# A nanobody against a putative Bacteroidota endonuclease

A phenylalanine sits on a strand of a putative endonuclease from Bacteroidota, with glutamates, a tyrosine and an arginine in the surrounding surface. This site is the target of a nanobody, whose residues are numbered sequentially, not by an antibody scheme.

Target sequence, possibly a single domain: MKEYYVYILKCKDGSYYTGITNDMDRRLWEHREGINVKCYTYRRRPVELVYFETFIDVNQAIAFEKQVKGGQEKESSYY

Starting nanobody: QVQLQESGGGLVQSGGSLRLSCAASRNIKHLPTVGWYRQAPGNQRELVASIKRTGFAEYVDSVKGRFTISRDIAENTVYLQMNSLNPEDTAVYYCKGEALVNGDLYSYWGKGTQVTVSS

Predicted complex (target, then binder):
Amino acid sequence: MKEYYVYILKCKDGSYYTGITNDMDRRLWEHREGINVKCYTYRRRPVELVYFETFIDVNQAIAFEKQVKGGQEKESSYY
Amino acid sequence: QVQLQESGGGLVQSGGSLRLSCAASRNIKHLPTVGWYRQAPGNQRELVASIKRTGFAEYVDSVKGRFTISRDIAENTVYLQMNSLNPEDTAVYYCKGEALVNGDLYSYWGKGTQVTVSS
């Protein structure tokens, strides 16, 4: 059974990135190492993990992620 | 360093109750999110309940209405009250704390406590 994390990174430029994952260690490593060059955080490294919350129910995690993003400055979706 | 110690496991008859404790070894300035996990022989460790830093609790469906997670902040202890136990609840139960320290996620596990439910 998987846990889900909703997390917030503070980027070098002072902006914030909100994400969701079922593997916080791997995802944080990917952000810090710049594995995905299309990710919002790639050009804004280093990043600092400043918040997280865990969930059993993926639907509650998604709802919380949307609530958090609605309360923050939004960014375009990059892939 | 923060250490977690589980206690309260044991042998109980089906329909019985146990109360597990997860005590932190030191005062924690930042309350962690705490989850109770269980692992039966041959299975992966699975989350059964968590209590968030805000005090809200979340449960998997198989334990809803039977298990209650709670936190005593003054004692640095998280409890799992387990009622209406059945043999499928037999497992080693672990607590896990997760906290943010200087921008990094730290996880700390207890050593586990055995719960055995006889028919």

Every structure and every effect on binding described here comes from computation, not experiment. Each round alters the working design, the best one so far, and is compared with it. All changes are in the binder.

## The surface around target E3 and F52

Swapping in T33N, K52Y and E98L, in CDR1, CDR2 and CDR3 respectively, is predicted to leave a weaker binder. Originally, binder T33 rests on target T54, binder K52 lies along target E53 to F55, and binder E98 touches target Y5 and F52. The variant cannot be placed reliably, so no single change can be blamed.

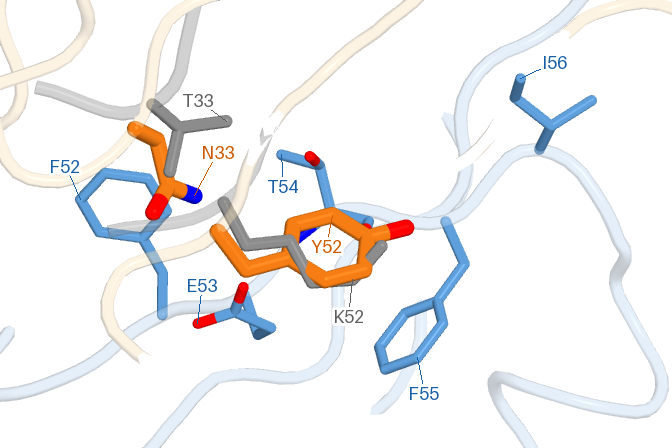
K52Y and T33N near target F52 to I56, with old side chains gray, new ones orange and target residues blue. Each close-up shows one of several predicted models, with close polar atoms joined by dashes; only those that persist from model to model count as bonds in the text.

The T33Y and E98K variant is set against the working design, and its predicted binding is far superior. The larger Y33 still touches target T54, but also reaches F52 and hydrogen-bonds to E3. Binder E98 held a negative charge close to that same glutamate, whereas K98 forms a salt bridge with it, replacing one from binder K96. Both changes plausibly help, and both are carried forward.

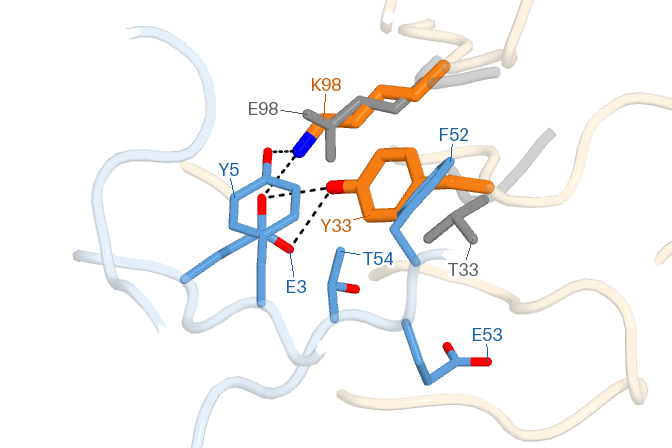
E98K and T33Y beside target E3, Y5, F52 and T54.

Changing Y59L and L100M makes the modelled hold neither tighter nor looser. In CDR3, methionine covers target L49 to F52 much as leucine does, while CDR2 position 59 only grazes target I56 with either side chain. Neither change is kept.

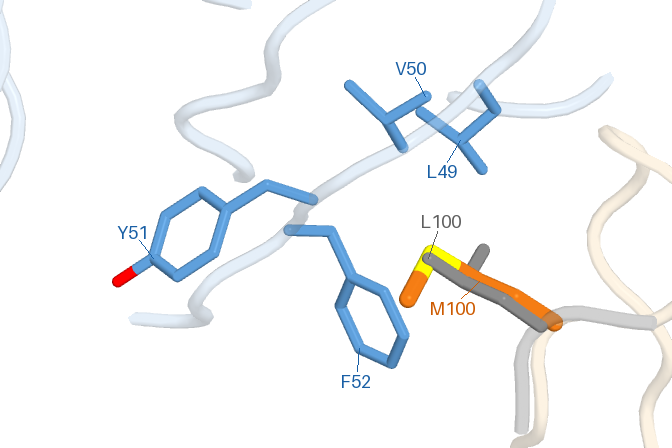
L100M against target L49, V50, Y51 and F52.

With Y33M, R53M and K98V in place, the target is predicted to be engaged far worse. No dependable complex emerges. Binder R53 had no lasting contact, so the likelier cause is that methionine and valine cannot replace the polar bonds from Y33 and K98 to target E3.

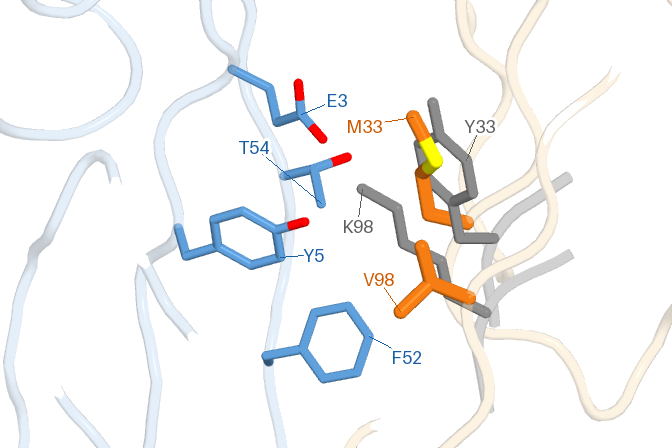
Y33M and K98V near target E3, Y5, F52 and T54.

After Y33H, the computed affinity is lower. Histidine still lies against target F52 and T54, and hydrogen-bonds to the latter, but loses touch with E3. The shorter ring apparently cannot span the distance that tyrosine does.

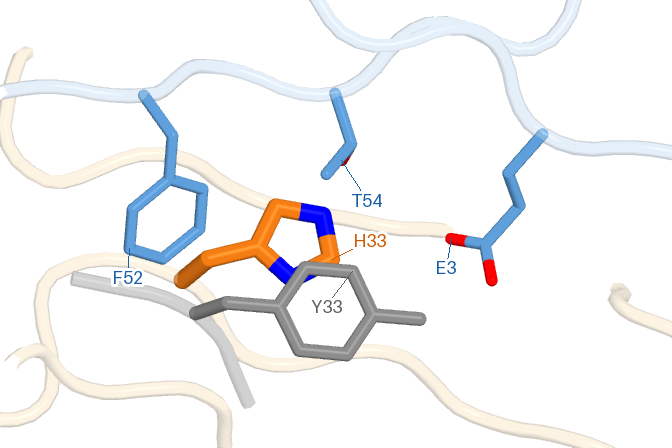
Y33H among target E3, F52 and T54.

Y33V renders the binder much less sticky in the model. Valine touches only target F52, and hydrogen bonds elsewhere disappear, including that from binder K98 to target Y5. Tyrosine may therefore help seat the neighbouring loops as well.

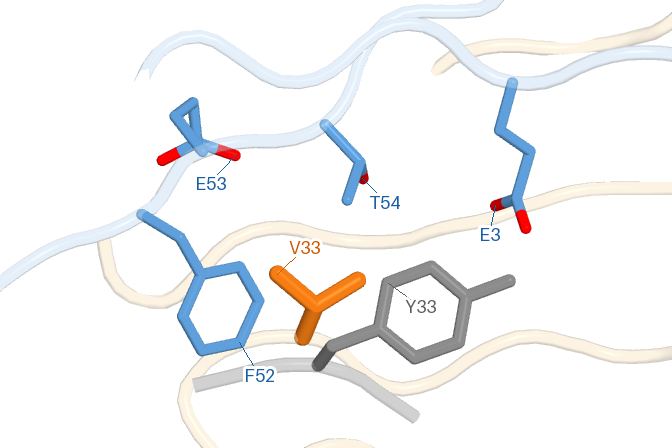
Y33V near target E3, F52, E53 and T54.

## CDR3 and the target strands

Swapping in Y33F, L100G and G103S is expected to leave a far weaker binder. Phenylalanine lacks the hydroxyl suited to target E3, and glycine removes the side chain covering target L49 to F52. Serine restricts a position whose backbone bonds to target R32 and L49. With no trustworthy pose, these possible causes cannot be separated.

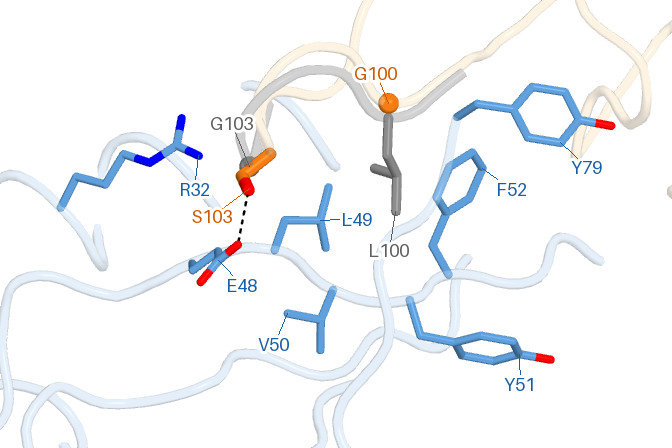
G103S and L100G near target R32 and E48 to F52.

The L100I variant proves superior to the working design in predicted binding, and is carried forward. Isoleucine touches the same target residues, L49 to F52, and binder L105 now reaches target L49. That extra contact also appeared in the L100M variant without benefit, so the contacts alone do not explain the gain. Branching near the backbone may give a closer fit.

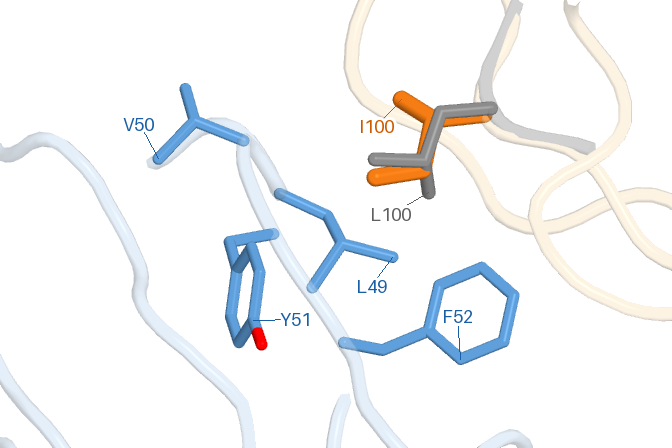
L100I against target L49, V50, Y51 and F52.

Changing K98E makes the modelled hold far looser. Glutamate keeps the hydrogen bond to target Y5 and the packing on Y5 and F52, but gives up the salt bridge to E3. This isolated reversal points to charge as the main requirement at position 98.

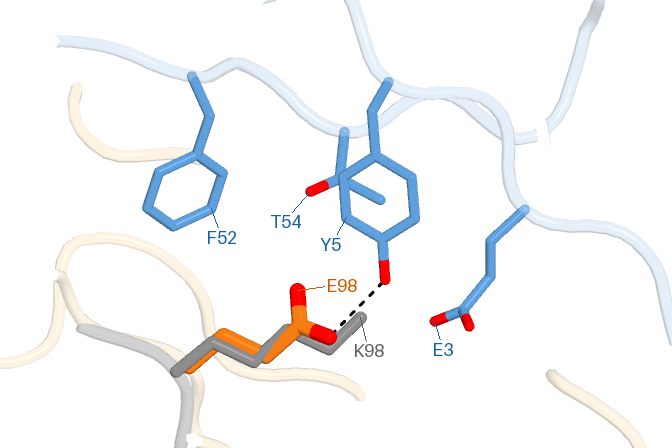
K98E beside target E3, Y5, F52 and T54.

With K98N in place, predicted engagement is far worse. The short, neutral asparagine touches target F52 but reaches neither E3 nor Y5. Merely avoiding a negative charge seems insufficient without lysine's length and positive tip.

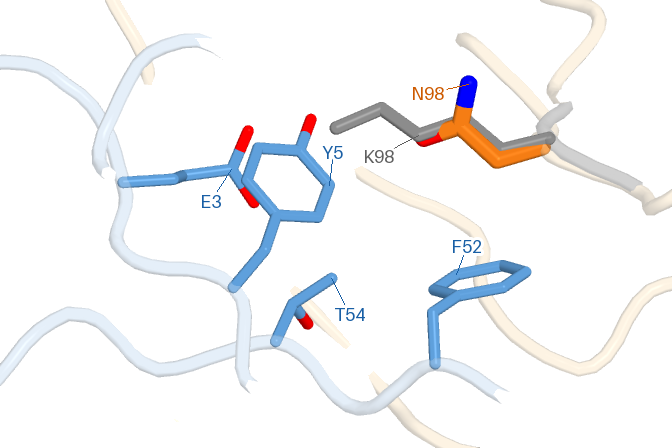
K98N beside target E3, Y5, F52 and T54.

After K98W, G103E and D104L, the computed affinity is much lower. The variant has no convincing pose. It gives up the side chains that form salt bridges with target E3 and R32, as well as a flexible glycine. Losing K98 could suffice, judging by the single changes there.

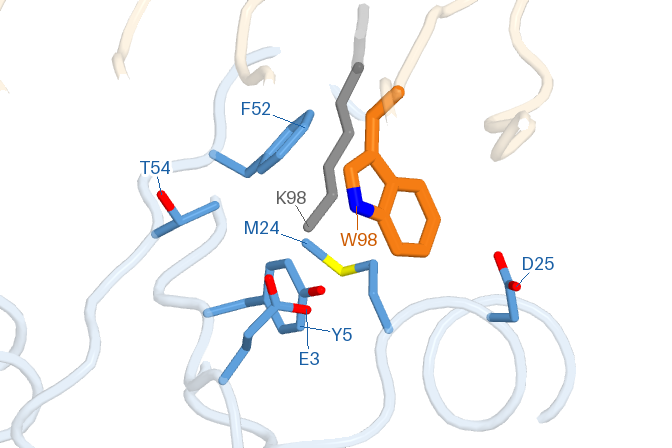
K98W near target E3, Y5, M24 and F52.

## CDR1, CDR2 and the ends of the site

Y33V, now on the design carrying I100, renders the binder less sticky in the model. Valine touches target F52 and T54 this time, and the penalty is milder than before. It still offers nothing to target E3, which probably accounts for part of the loss.

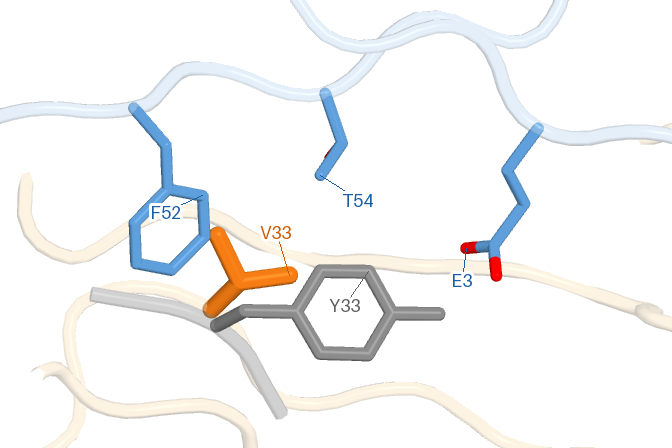
Y33V near target E3, F52 and T54.

Swapping in Y59A and G103M is predicted to leave a weaker binder. Position 59 remains marginal to target I56. Methionine keeps the backbone bond to target R32 and adds packing on E48, but loses glycine's backbone pairing with L49. That loss is the likelier cause, although neither change is tested alone.

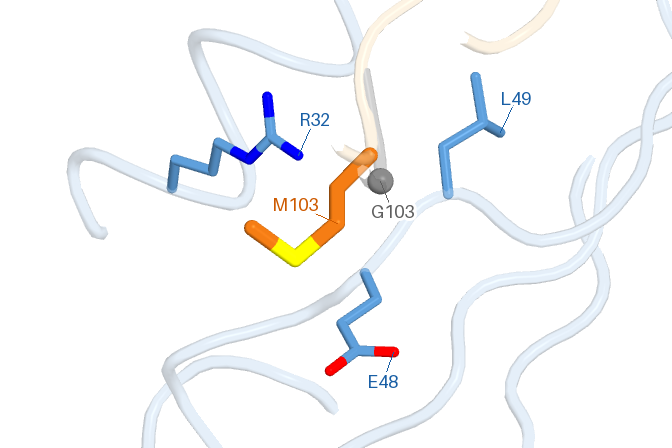
G103M beside target R32, E48 and L49.

The E58Y variant is inferior to the working design in computed binding. In CDR2, glutamate lies on target F55 and I56 and hydrogen-bonds to the I56 backbone, whereas tyrosine keeps only the I56 packing. Binder Y33, Y37 and L47 also lose contacts with target E3, suggesting that the bulky ring shifts the interface.

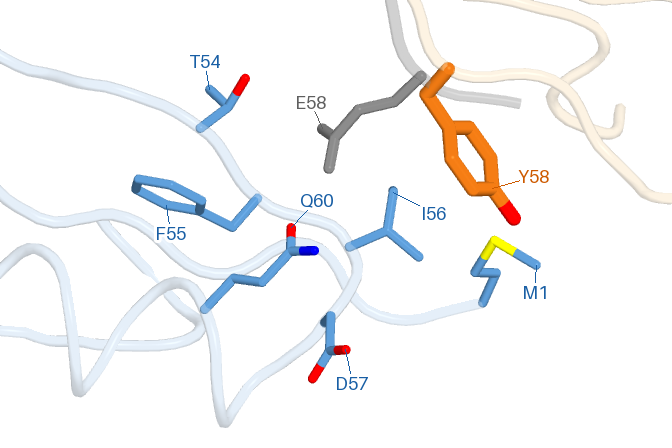
E58Y near target T54, F55, I56 and D57.

Changing E58Q leaves the modelled hold about the same. Glutamine preserves the packing and bonds to the target backbone at both T54 and I56. The position appears to need hydrogen bonding more than charge, but the change is not adopted in this round.

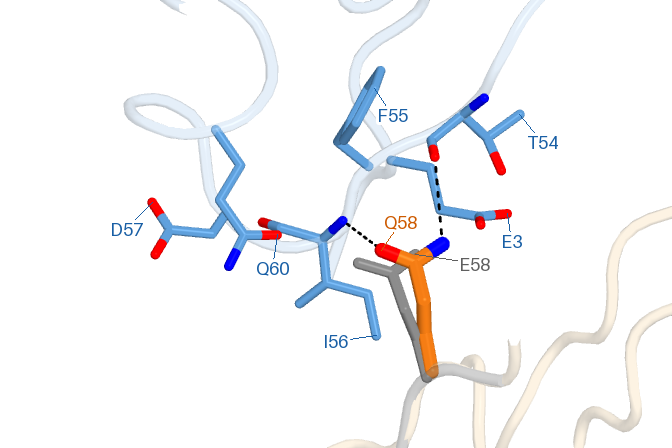
E58Q along target T54, F55 and I56.

With D104L in place, the target is predicted to be engaged about as well as before. Leucine trades the salt bridge with target R32 for packing against it, and binder G103 loses its bond to that arginine. Either the packing compensates or these polar contacts contribute little. D104 stays.

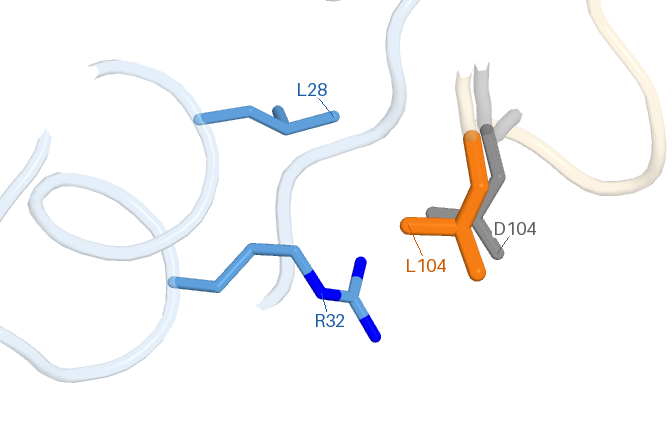
D104L near target L28 and R32.

## Hydrophobic patches and their polar neighbours

After K52N, E58Q and L105F, the computed affinity is higher, and all three are carried forward. Binder N52 hydrogen-bonds to target E53, where lysine bonded to T54, and Q58 bonds to the target backbone at T54 and I56. In CDR3, F105 covers target Y5, M24, L49 and F52, as leucine did, perhaps filling the patch more fully. E58Q alone made little difference, so the gain probably involves the other changes, whose shares are unknown.

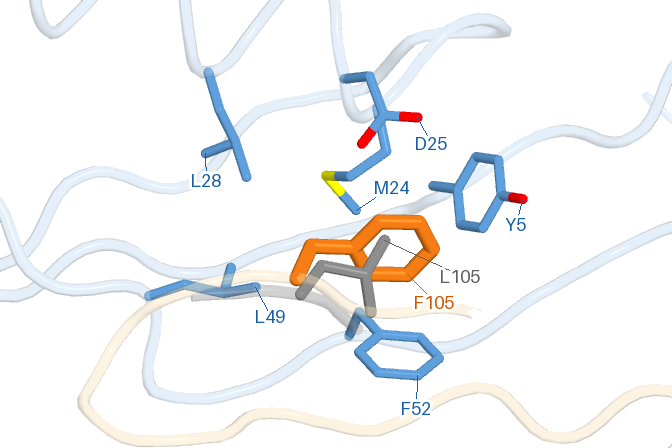
L105F against target Y5, M24, L49 and F52.

Y59L and A99V render the binder no more or less sticky in the model. Before and after, position 59 only brushes target I56, and CDR3 position 99 only brushes target F52. Hydrophobic side chains seem to add little at such glancing contacts, and neither change is kept.

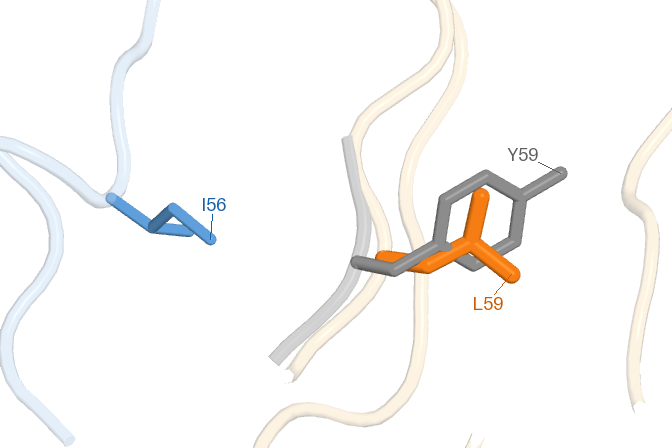
Y59L beside target I56.

Swapping in K98F and D104L is expected to leave a far weaker binder. F98 lies against target Y5, F52 and T54 but forms no polar bond to E3 or Y5, and L104 makes no lasting contact. D104L alone was tolerated on the preceding working design, so losing lysine is the probable cause. Aromatic packing does not appear to replace its charge.

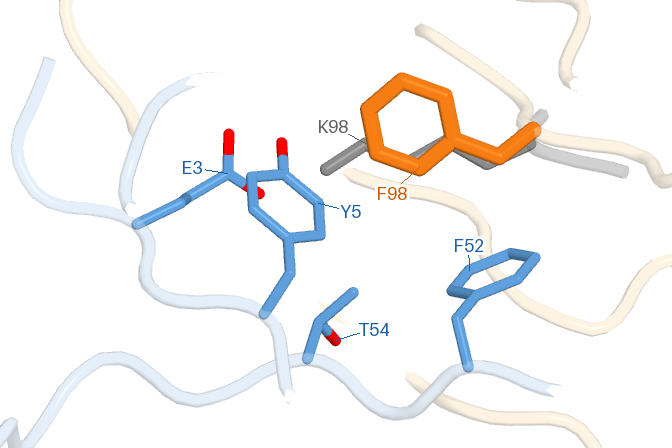
K98F among target E3, Y5, F52 and T54.

## What the target asks of a binder

The best design carries T33Y, K52N, E58Q, E98K, L100I and L105F. It has a confidently modelled interface and is predicted to bind far better than the starting nanobody.

Final sequence: QVQLQESGGGLVQSGGSLRLSCAASRNIKHLPYVGWYRQAPGNQRELVASINRTGFAQYVDSVKGRFTISRDIAENTVYLQMNSLNPEDTAVYYCKGKAIVNGDFYSYWGKGTQVTVSS

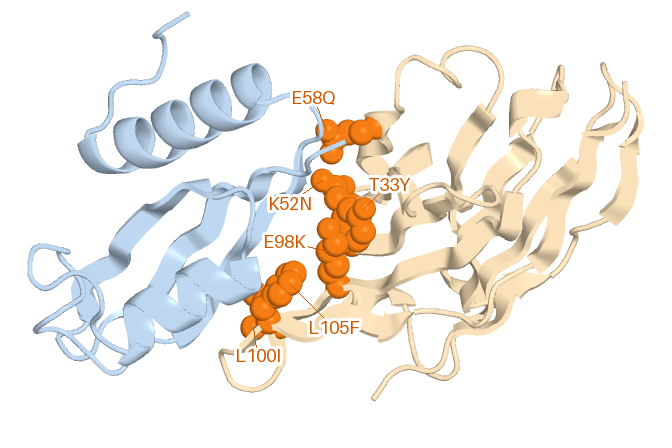
The final complex, with the target pale blue, the binder pale orange and side chains that differ from the start as orange spheres.

The predictions favor a binder that surrounds target E3 with polar partners while covering target F52. The clearest requirements are a long, positive side chain at 98 and tyrosine at 33, joined by framework Y37. Every variant lacking that lysine or the tyrosine at 33 fares worse in the model.

The nearby hydrophobic surface favors isoleucine at 100 over leucine, and accepts phenylalanine at 105. Along target E53 to I56, asparagine fits at 52, and glutamine or glutamate at 58 can bond to the backbone. Glycine at 103 preserves backbone pairing with target L49, while positions 59, 99 and 104 tolerate some substitution.

The changes to avoid, on these predictions, are an acidic or neutral residue at 98, a shorter side chain at 33, a bulky ring at 58 and, less certainly, any replacement of glycine at 103.